The target is an HTH araC/xylS-type domain-containing protein from Cobetia.

Target sequence: MISECLAARPAQTDAGERHPPRETADWKETLEDWIHNGEVAYQSQAEIAARLGMSVRQLQRRYRDAYGQTMTQDLRRRQLVRAAHLLQDRNVTVEAAAEMAGYRSAANFATAFRRQFGVPPSQRPVIDNSAV

Starting nanobody, numbered sequentially along the chain: EVQLVESGGGLVQAGESLRLSCAASGSTSGIDYWGWYRQPPGKQREGVAAILSNGRTHYAESVKGRFAISKANAKNTVYLQMNSLRPEDTAVYYCKVLRGFSFYWGQGTQVTVSS

Predicted starting complex, target first:
Amino acid sequence: MISECLAARPAQTDAGERHPPRETADWKETLEDWIHNGEVAYQSQAEIAARLGMSVRQLQRRYRDAYGQTMTQDLRRRQLVRAAHLLQDRNVTVEAAAEMAGYRSAANFATAFRRQFGVPPSQRPVIDNSAV
Amino acid sequence: EVQLVESGGGLVQAGESLRLSCAASGSTSGIDYWGWYRQPPGKQREGVAAILSNGRTHYAESVKGRFAISKANAKNTVYLQMNSLRPEDTAVYYCKVLRGFSFYWGQGTQVTVSS
């Protein structure tokens, strides 16, 4: 689950890795579909790995190789993009956007948001969104 | 994909109530934001109310105390109860949901409030 990962919880590790590697293209497209459609928003990386038929260590390694950054970092980045789009709705408070991005602290959210977008979430920056 | 159908709009007199519905169908797992928006004649679309998966609700100042957003747990349907309607509430009302990283919009339902 992204919020569990973003809350800086320790990564879960399967005891004894024995899952065979899956075809790299198949797992990546499957995972992208799941992330894009919100199907894994509340699942741990261990749960996602199990659904893909691999250990969490295999998933994390393959993710880093394919994306150039850790799965934790990239999912956090994606959740902050999502929060920025939510903040375009003036009915959504900064606190609500933080909760939706998996942060328990609005201050931690604001720090991460500023690091990624260069401005605090209260400025509600317009983020280009090519979804539909 | 998600499809949204708004219903419940119509012509009412000031002071009356109306209940809008937005039914979601298709791939609805993973929706965690439901919002109502409106576009008054000649104006830009504006946010009205929203409900999040944690149950927290949000309202525009102009509708607080008059409108209530709710969600039916088993029906993939969000509602907007609109009480004490005013002529300035006249607009096309739209439903919007967030699933994953995509927002989906309904086609809108007309609400007209006459004096």

All structures and changes in binding described here are computed predictions, not measurements.

Trial 1 makes Y59F and G100A in the binder. Y59, in CDR2, has no stable contact, while the backbone of G100, in CDR3, hydrogen-bonds to target R82. Benchmarked against the starting sequence, the variant ranks lower for predicted binding. It cannot be placed reliably on the target, perhaps because a side chain at position 100 makes the loop rearrange.

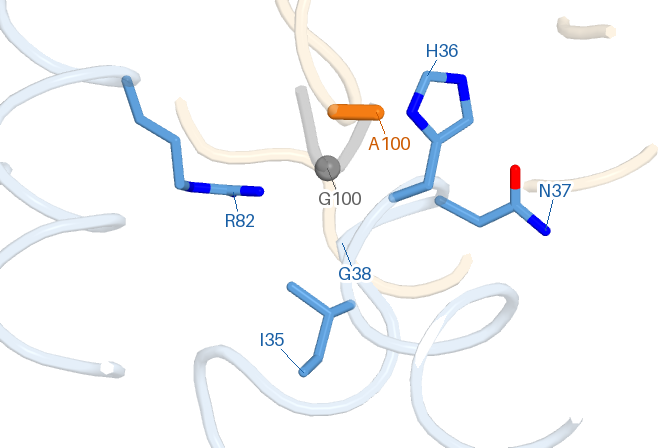
G100A near target H36 and R82, with old side chains gray, new ones orange and target residues blue. Each close-up shows one of several predicted models, with close polar atoms joined by dashes; the description keeps to bonds found in a majority of the models.

Trial 2 makes N54F and R56M in CDR2. N54 has no lasting partner, and R56 forms a salt bridge with target E99. The predicted call is no real difference. F54 lies against target Y42, and M56 touches E99 without pairing charges, so added packing may offset the lost bridge. Neither edit is kept.

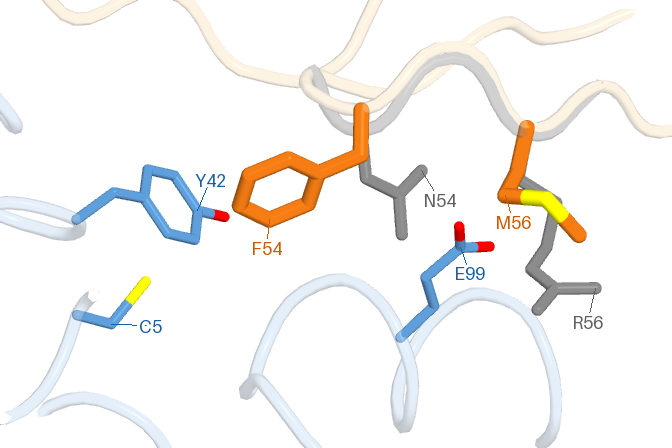
R56M and N54F near target Y42 and E99, with the old binder overlaid on the new pose.

Trial 3 combines Y59S, G100E and F101M. Beside G100 and its bond to target R82, binder F101 nestles among target I35, H36, R78 and R82 and shares a backbone hydrogen bond with H36. Judged against the parent sequence, the modelled hold is looser. No dependable pose emerges, so losing the ring and acidifying the loop both remain possible causes.

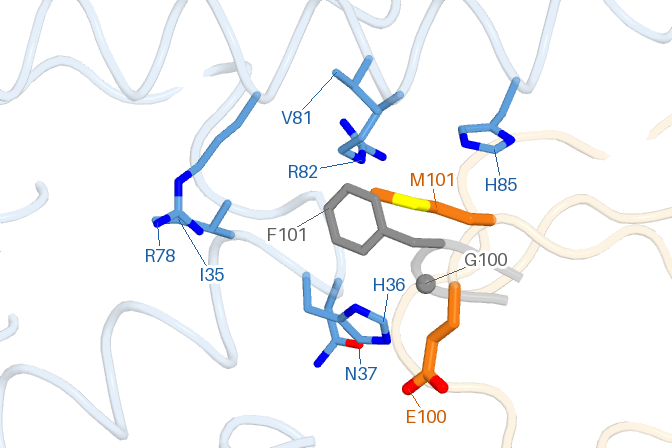
F101M and G100E near target I35, H36, R78 and R82.

Trial 4 makes D32N, Y33L and L52R. All three original residues touch target M100; Y33 also meets target L86, and D32 hydrogen-bonds to target Y42 and pairs with R82. The variant ranks far below the parent sequence for predicted binding. Its placement is uncertain. Neutral asparagine cannot form the salt bridge, which may contribute alongside altered packing around M100.

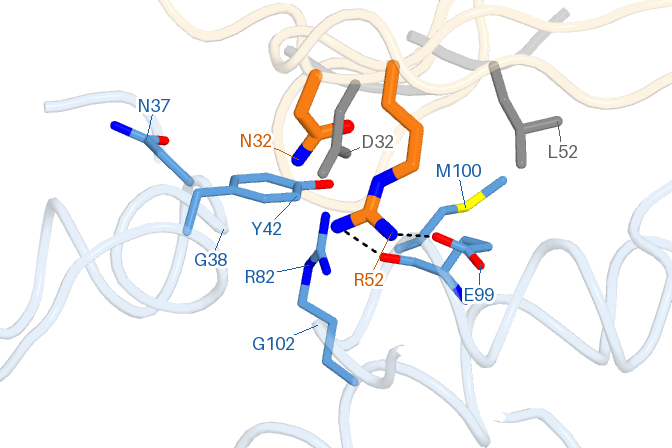
D32N and L52R near target Y42, R82 and M100.

Trial 5 makes D32N and Y33I in CDR1, plus F103T in CDR3, where F103 rests on target H85 and L86. The computed call is far worse. Again there is no reliable pose. The shared D32N is a suspect, but two aromatic rings disappear with it.

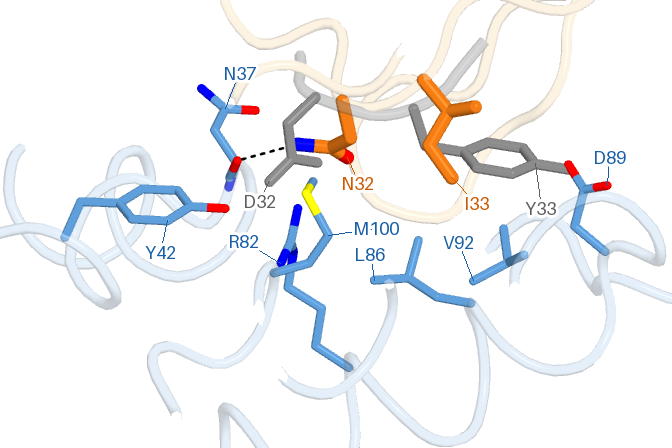
D32N and Y33I near target Y42, R82, L86 and M100.

Trial 6 pairs Y33W with R99K. Y33 touches target L86 and M100, while R99, in CDR3, contacts target N37, bonds to its backbone and forms a salt bridge with E39. Against the parent sequence, the predicted hold is far firmer. W33 keeps L86 and K99 keeps N37, though the salt bridge goes; binder F101 gains target V81 and binder D32 leaves M100. These contacts do not readily explain so large a gain. Both edits enter the parent sequence.

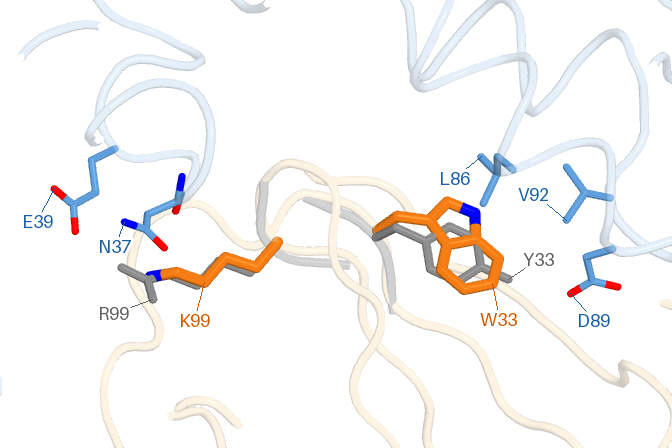
Y33W and R99K near target N37, E39 and L86, with the old binder overlaid on the new pose.

Trial 7 makes R56Y and H58L in CDR2. In the parent sequence, R56 pairs with target E99, and H58 hydrogen-bonds to E99 while touching target A96. The variant ranks far lower for predicted binding. Both new residues meet A96, Y56 also meets E99, and binder N54 gains a bond to E99. Removing both original polar partners of this acid may cost more than that bond repays.

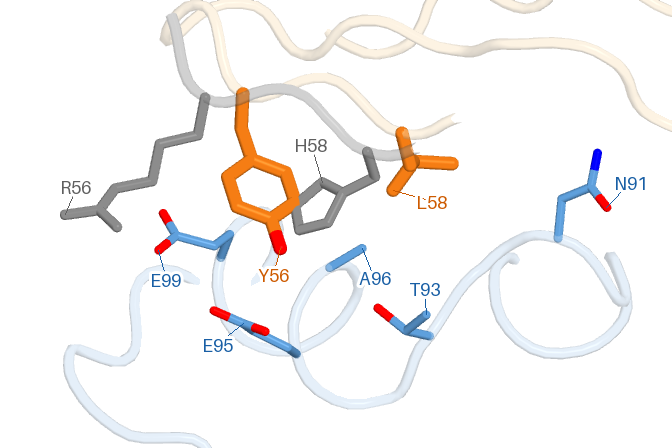
H58L and R56Y near target A96 and E99.

Trial 8 makes G100D and F103W, at residues that respectively bond to target R82 and touch target L86. The predicted call is about the same. The pose shifts: D100 hydrogen-bonds to target H36, and W103 bonds to the backbone of target H85 while contacting L86 and D89. Binder D32 loses target Y42, so gains and losses may cancel. The parent sequence stays.

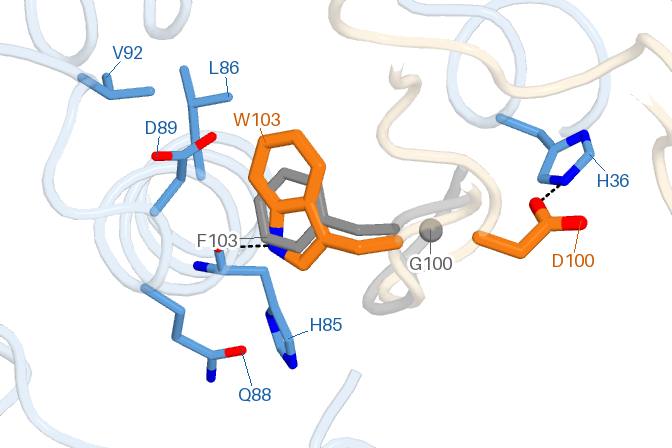
F103W and G100D near target H36, H85, L86 and D89, with the old binder overlaid on the new pose.

Trial 9 combines R56M and G100L, replacing the partners of target E99 and R82. Judged against the parent sequence, the expected hold is far looser. No trustworthy pose is found. Since R56M is tolerated alongside N54F in trial 2, suspicion falls on leucine, which adds bulk without the hydrogen bonding that aspartate offers.

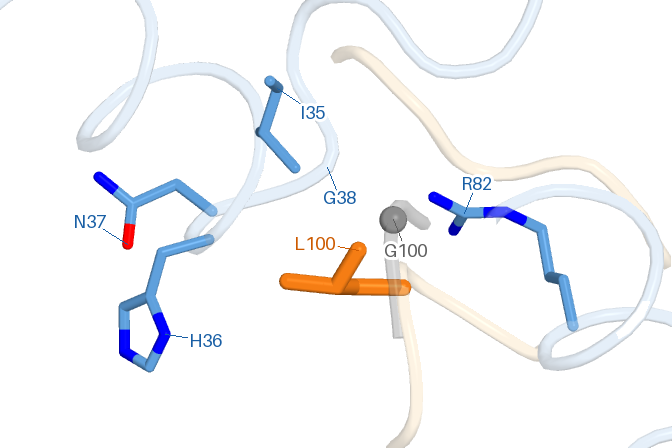
G100L near target H36, N37 and R82.

Trial 10 makes G30Q, W33Y and L52V. G30, in CDR1, grazes target G38, W33 rests on target L86, and L52 lies against target E99 and M100. The variant ranks far below the parent sequence for computed binding. Q30 hydrogen-bonds to the target backbone at E39, V40 and A41, and Y33 touches L86 and V92, but V52 only brushes A96 and E99. The shorter valine's loss of M100 may outweigh the new bonds, though it is not tested alone.

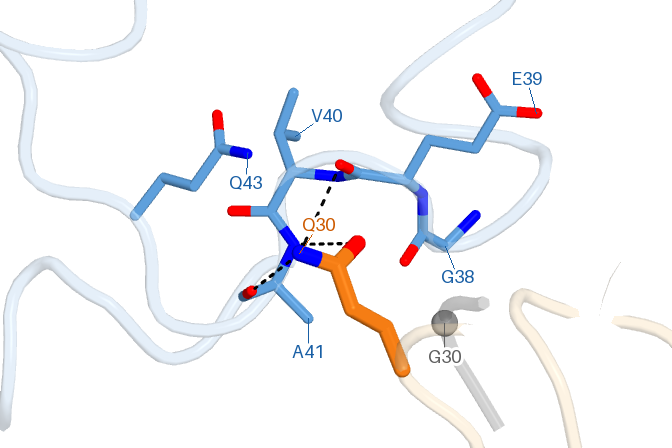
G30Q near target G38, E39, V40 and A41.

Trial 11 makes S53E in CDR2 with L98F and F101H in CDR3. S53 skims target Y42, L98 touches target M100, and F101 sits among target I35, H36, V81 and R82. The modelled call is worse. E53 meets Y42, F98 meets target R82, H85 and L86, and H101 contacts R82, H85 and N129. The more polar histidine leaves I35, H36 and V81, a plausible cost, and binder D32 also loses its bond to Y42.

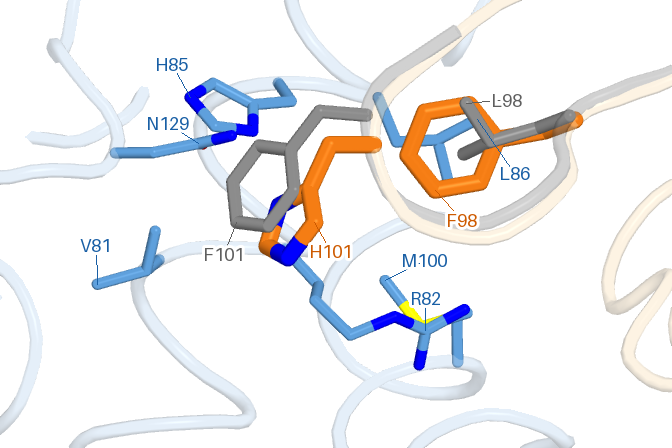
F101H and L98F near target R82, H85, L86 and N129, with the old binder overlaid on the new pose.

Trial 12 makes G30H, D32W and F101Q. G30 lies just within reach of target G38, D32 engages target Y42 and R82, and F101 occupies the site around target I35 and V81. Against the parent sequence, the predicted hold is far looser. H30 and W32 gather at target H36 and N37, and Q101 hydrogen-bonds to target N129. W32 still touches R82, but the salt bridge and the bond from binder G100 are gone. Those losses and the missing phenyl ring probably outweigh the additions.

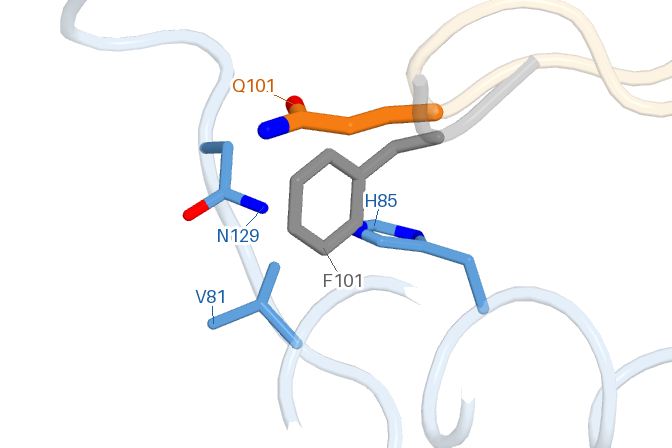
F101Q near target V81, H85 and N129, with the old binder overlaid on the new pose.

Trial 13 pairs L52F with the reversion K99R. L52 contacts target E99 and M100, and K99 contacts target N37. The variant ranks far lower than the parent sequence for predicted binding. F52 reaches target L86, A96 and M100, and R99 still touches N37, so the contacts offer no clear explanation. The ring may fit poorly, or lysine may matter to the gain in trial 6.

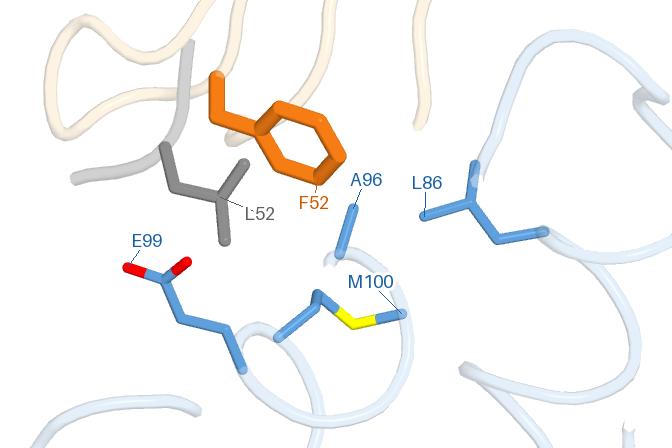
L52F near target L86, A96, E99 and M100.

Trial 14 makes S53K and T57A in CDR2. S53 has only glancing contact with target Y42, and T57 has no consistent partner. The predicted call is better. K53 lies against Y42 while A57 stays out of contact; binder W33 gains target M100, and binder L98 gains target R82. Lysine's long chain may suit the ring, or the effect may be indirect. Both edits are carried forward.

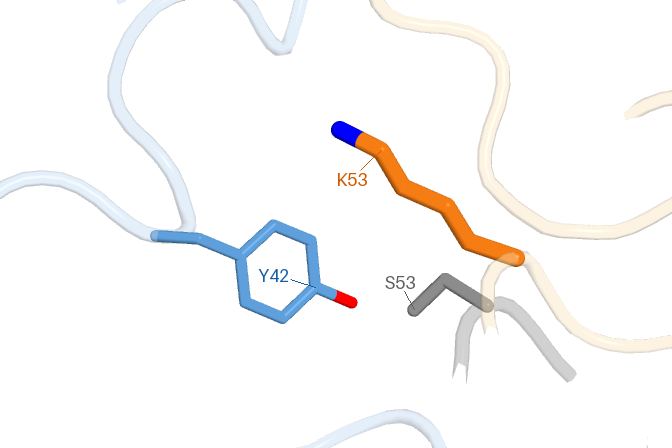
S53K near target Y42.

Trial 15 makes W33Y, K53S and H58M. In the parent sequence, W33 touches target L86, V92, A96 and M100, K53 touches target Y42, and H58 meets A96 and bonds to target E99. The variant's modelled hold is firmer. Y33 keeps L86 and V92 and hydrogen-bonds to target D89, which framework Y37 of the binder releases. M58 spreads across target N91, V92 and A96, while S53 just brushes M100. The tyrosine hydroxyl and flexible methionine may suit this partly polar patch together, though no edit is isolated. All three are kept.

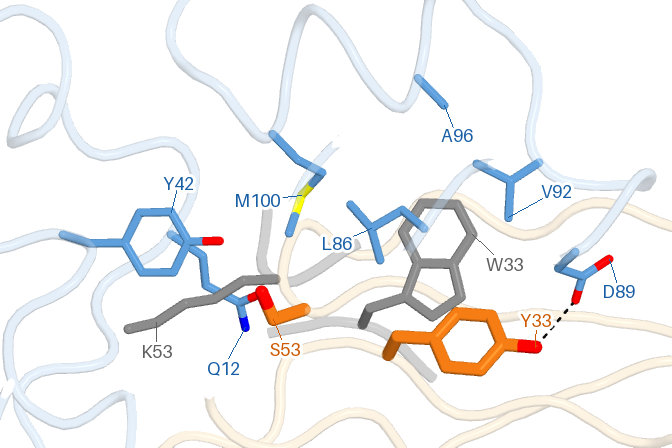
W33Y and K53S near target Y42, L86, D89 and V92.

The trial 15 variant is the best overall, with a confidently modelled interface and predicted binding far better than at the start. Its net edits are T57A, H58M and R99K.

Final sequence: EVQLVESGGGLVQAGESLRLSCAASGSTSGIDYWGWYRQPPGKQREGVAAILSNGRAMYAESVKGRFAISKANAKNTVYLQMNSLRPEDTAVYYCKVLKGFSFYWGQGTQVTVSS

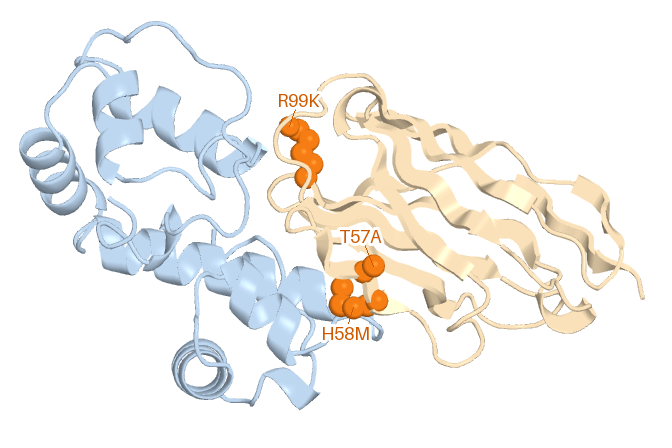
The final complex, with the target pale blue, the binder pale orange and side chains that differ from the start as orange spheres.

The predictions favor a binder that engages target R82 with both charge and packing. An aspartate at binder position 32 pairs with it and bonds to target Y42, while a phenylalanine at binder position 101 lies among target I35, H36, V81 and R82. Every variant replacing either residue fares worse, though always with other edits present.

Across the target surface from L86 to M100, the predictions favor an aromatic residue at binder position 33 (tyrosine or tryptophan, depending on its neighbors), leucine at 52 and, alongside Y33, methionine at 58. Binder L98 and F103 cover target H85, and lysine appears preferable to arginine at binder position 99, beside target N37. Binder R56 supplies a salt bridge to target E99 that seems replaceable in at least one setting.

They disfavor smaller, bulkier or charged replacements for binder L52, aliphatic residues at 33, and removing both the R56 and H58 bonds to target E99 at once. Glycine is the safest choice at binder position 100, where aspartate is tolerated in a shifted pose alongside F103W. Extra contacts from binder position 30 are not predicted to rescue variants that disturb the central residues.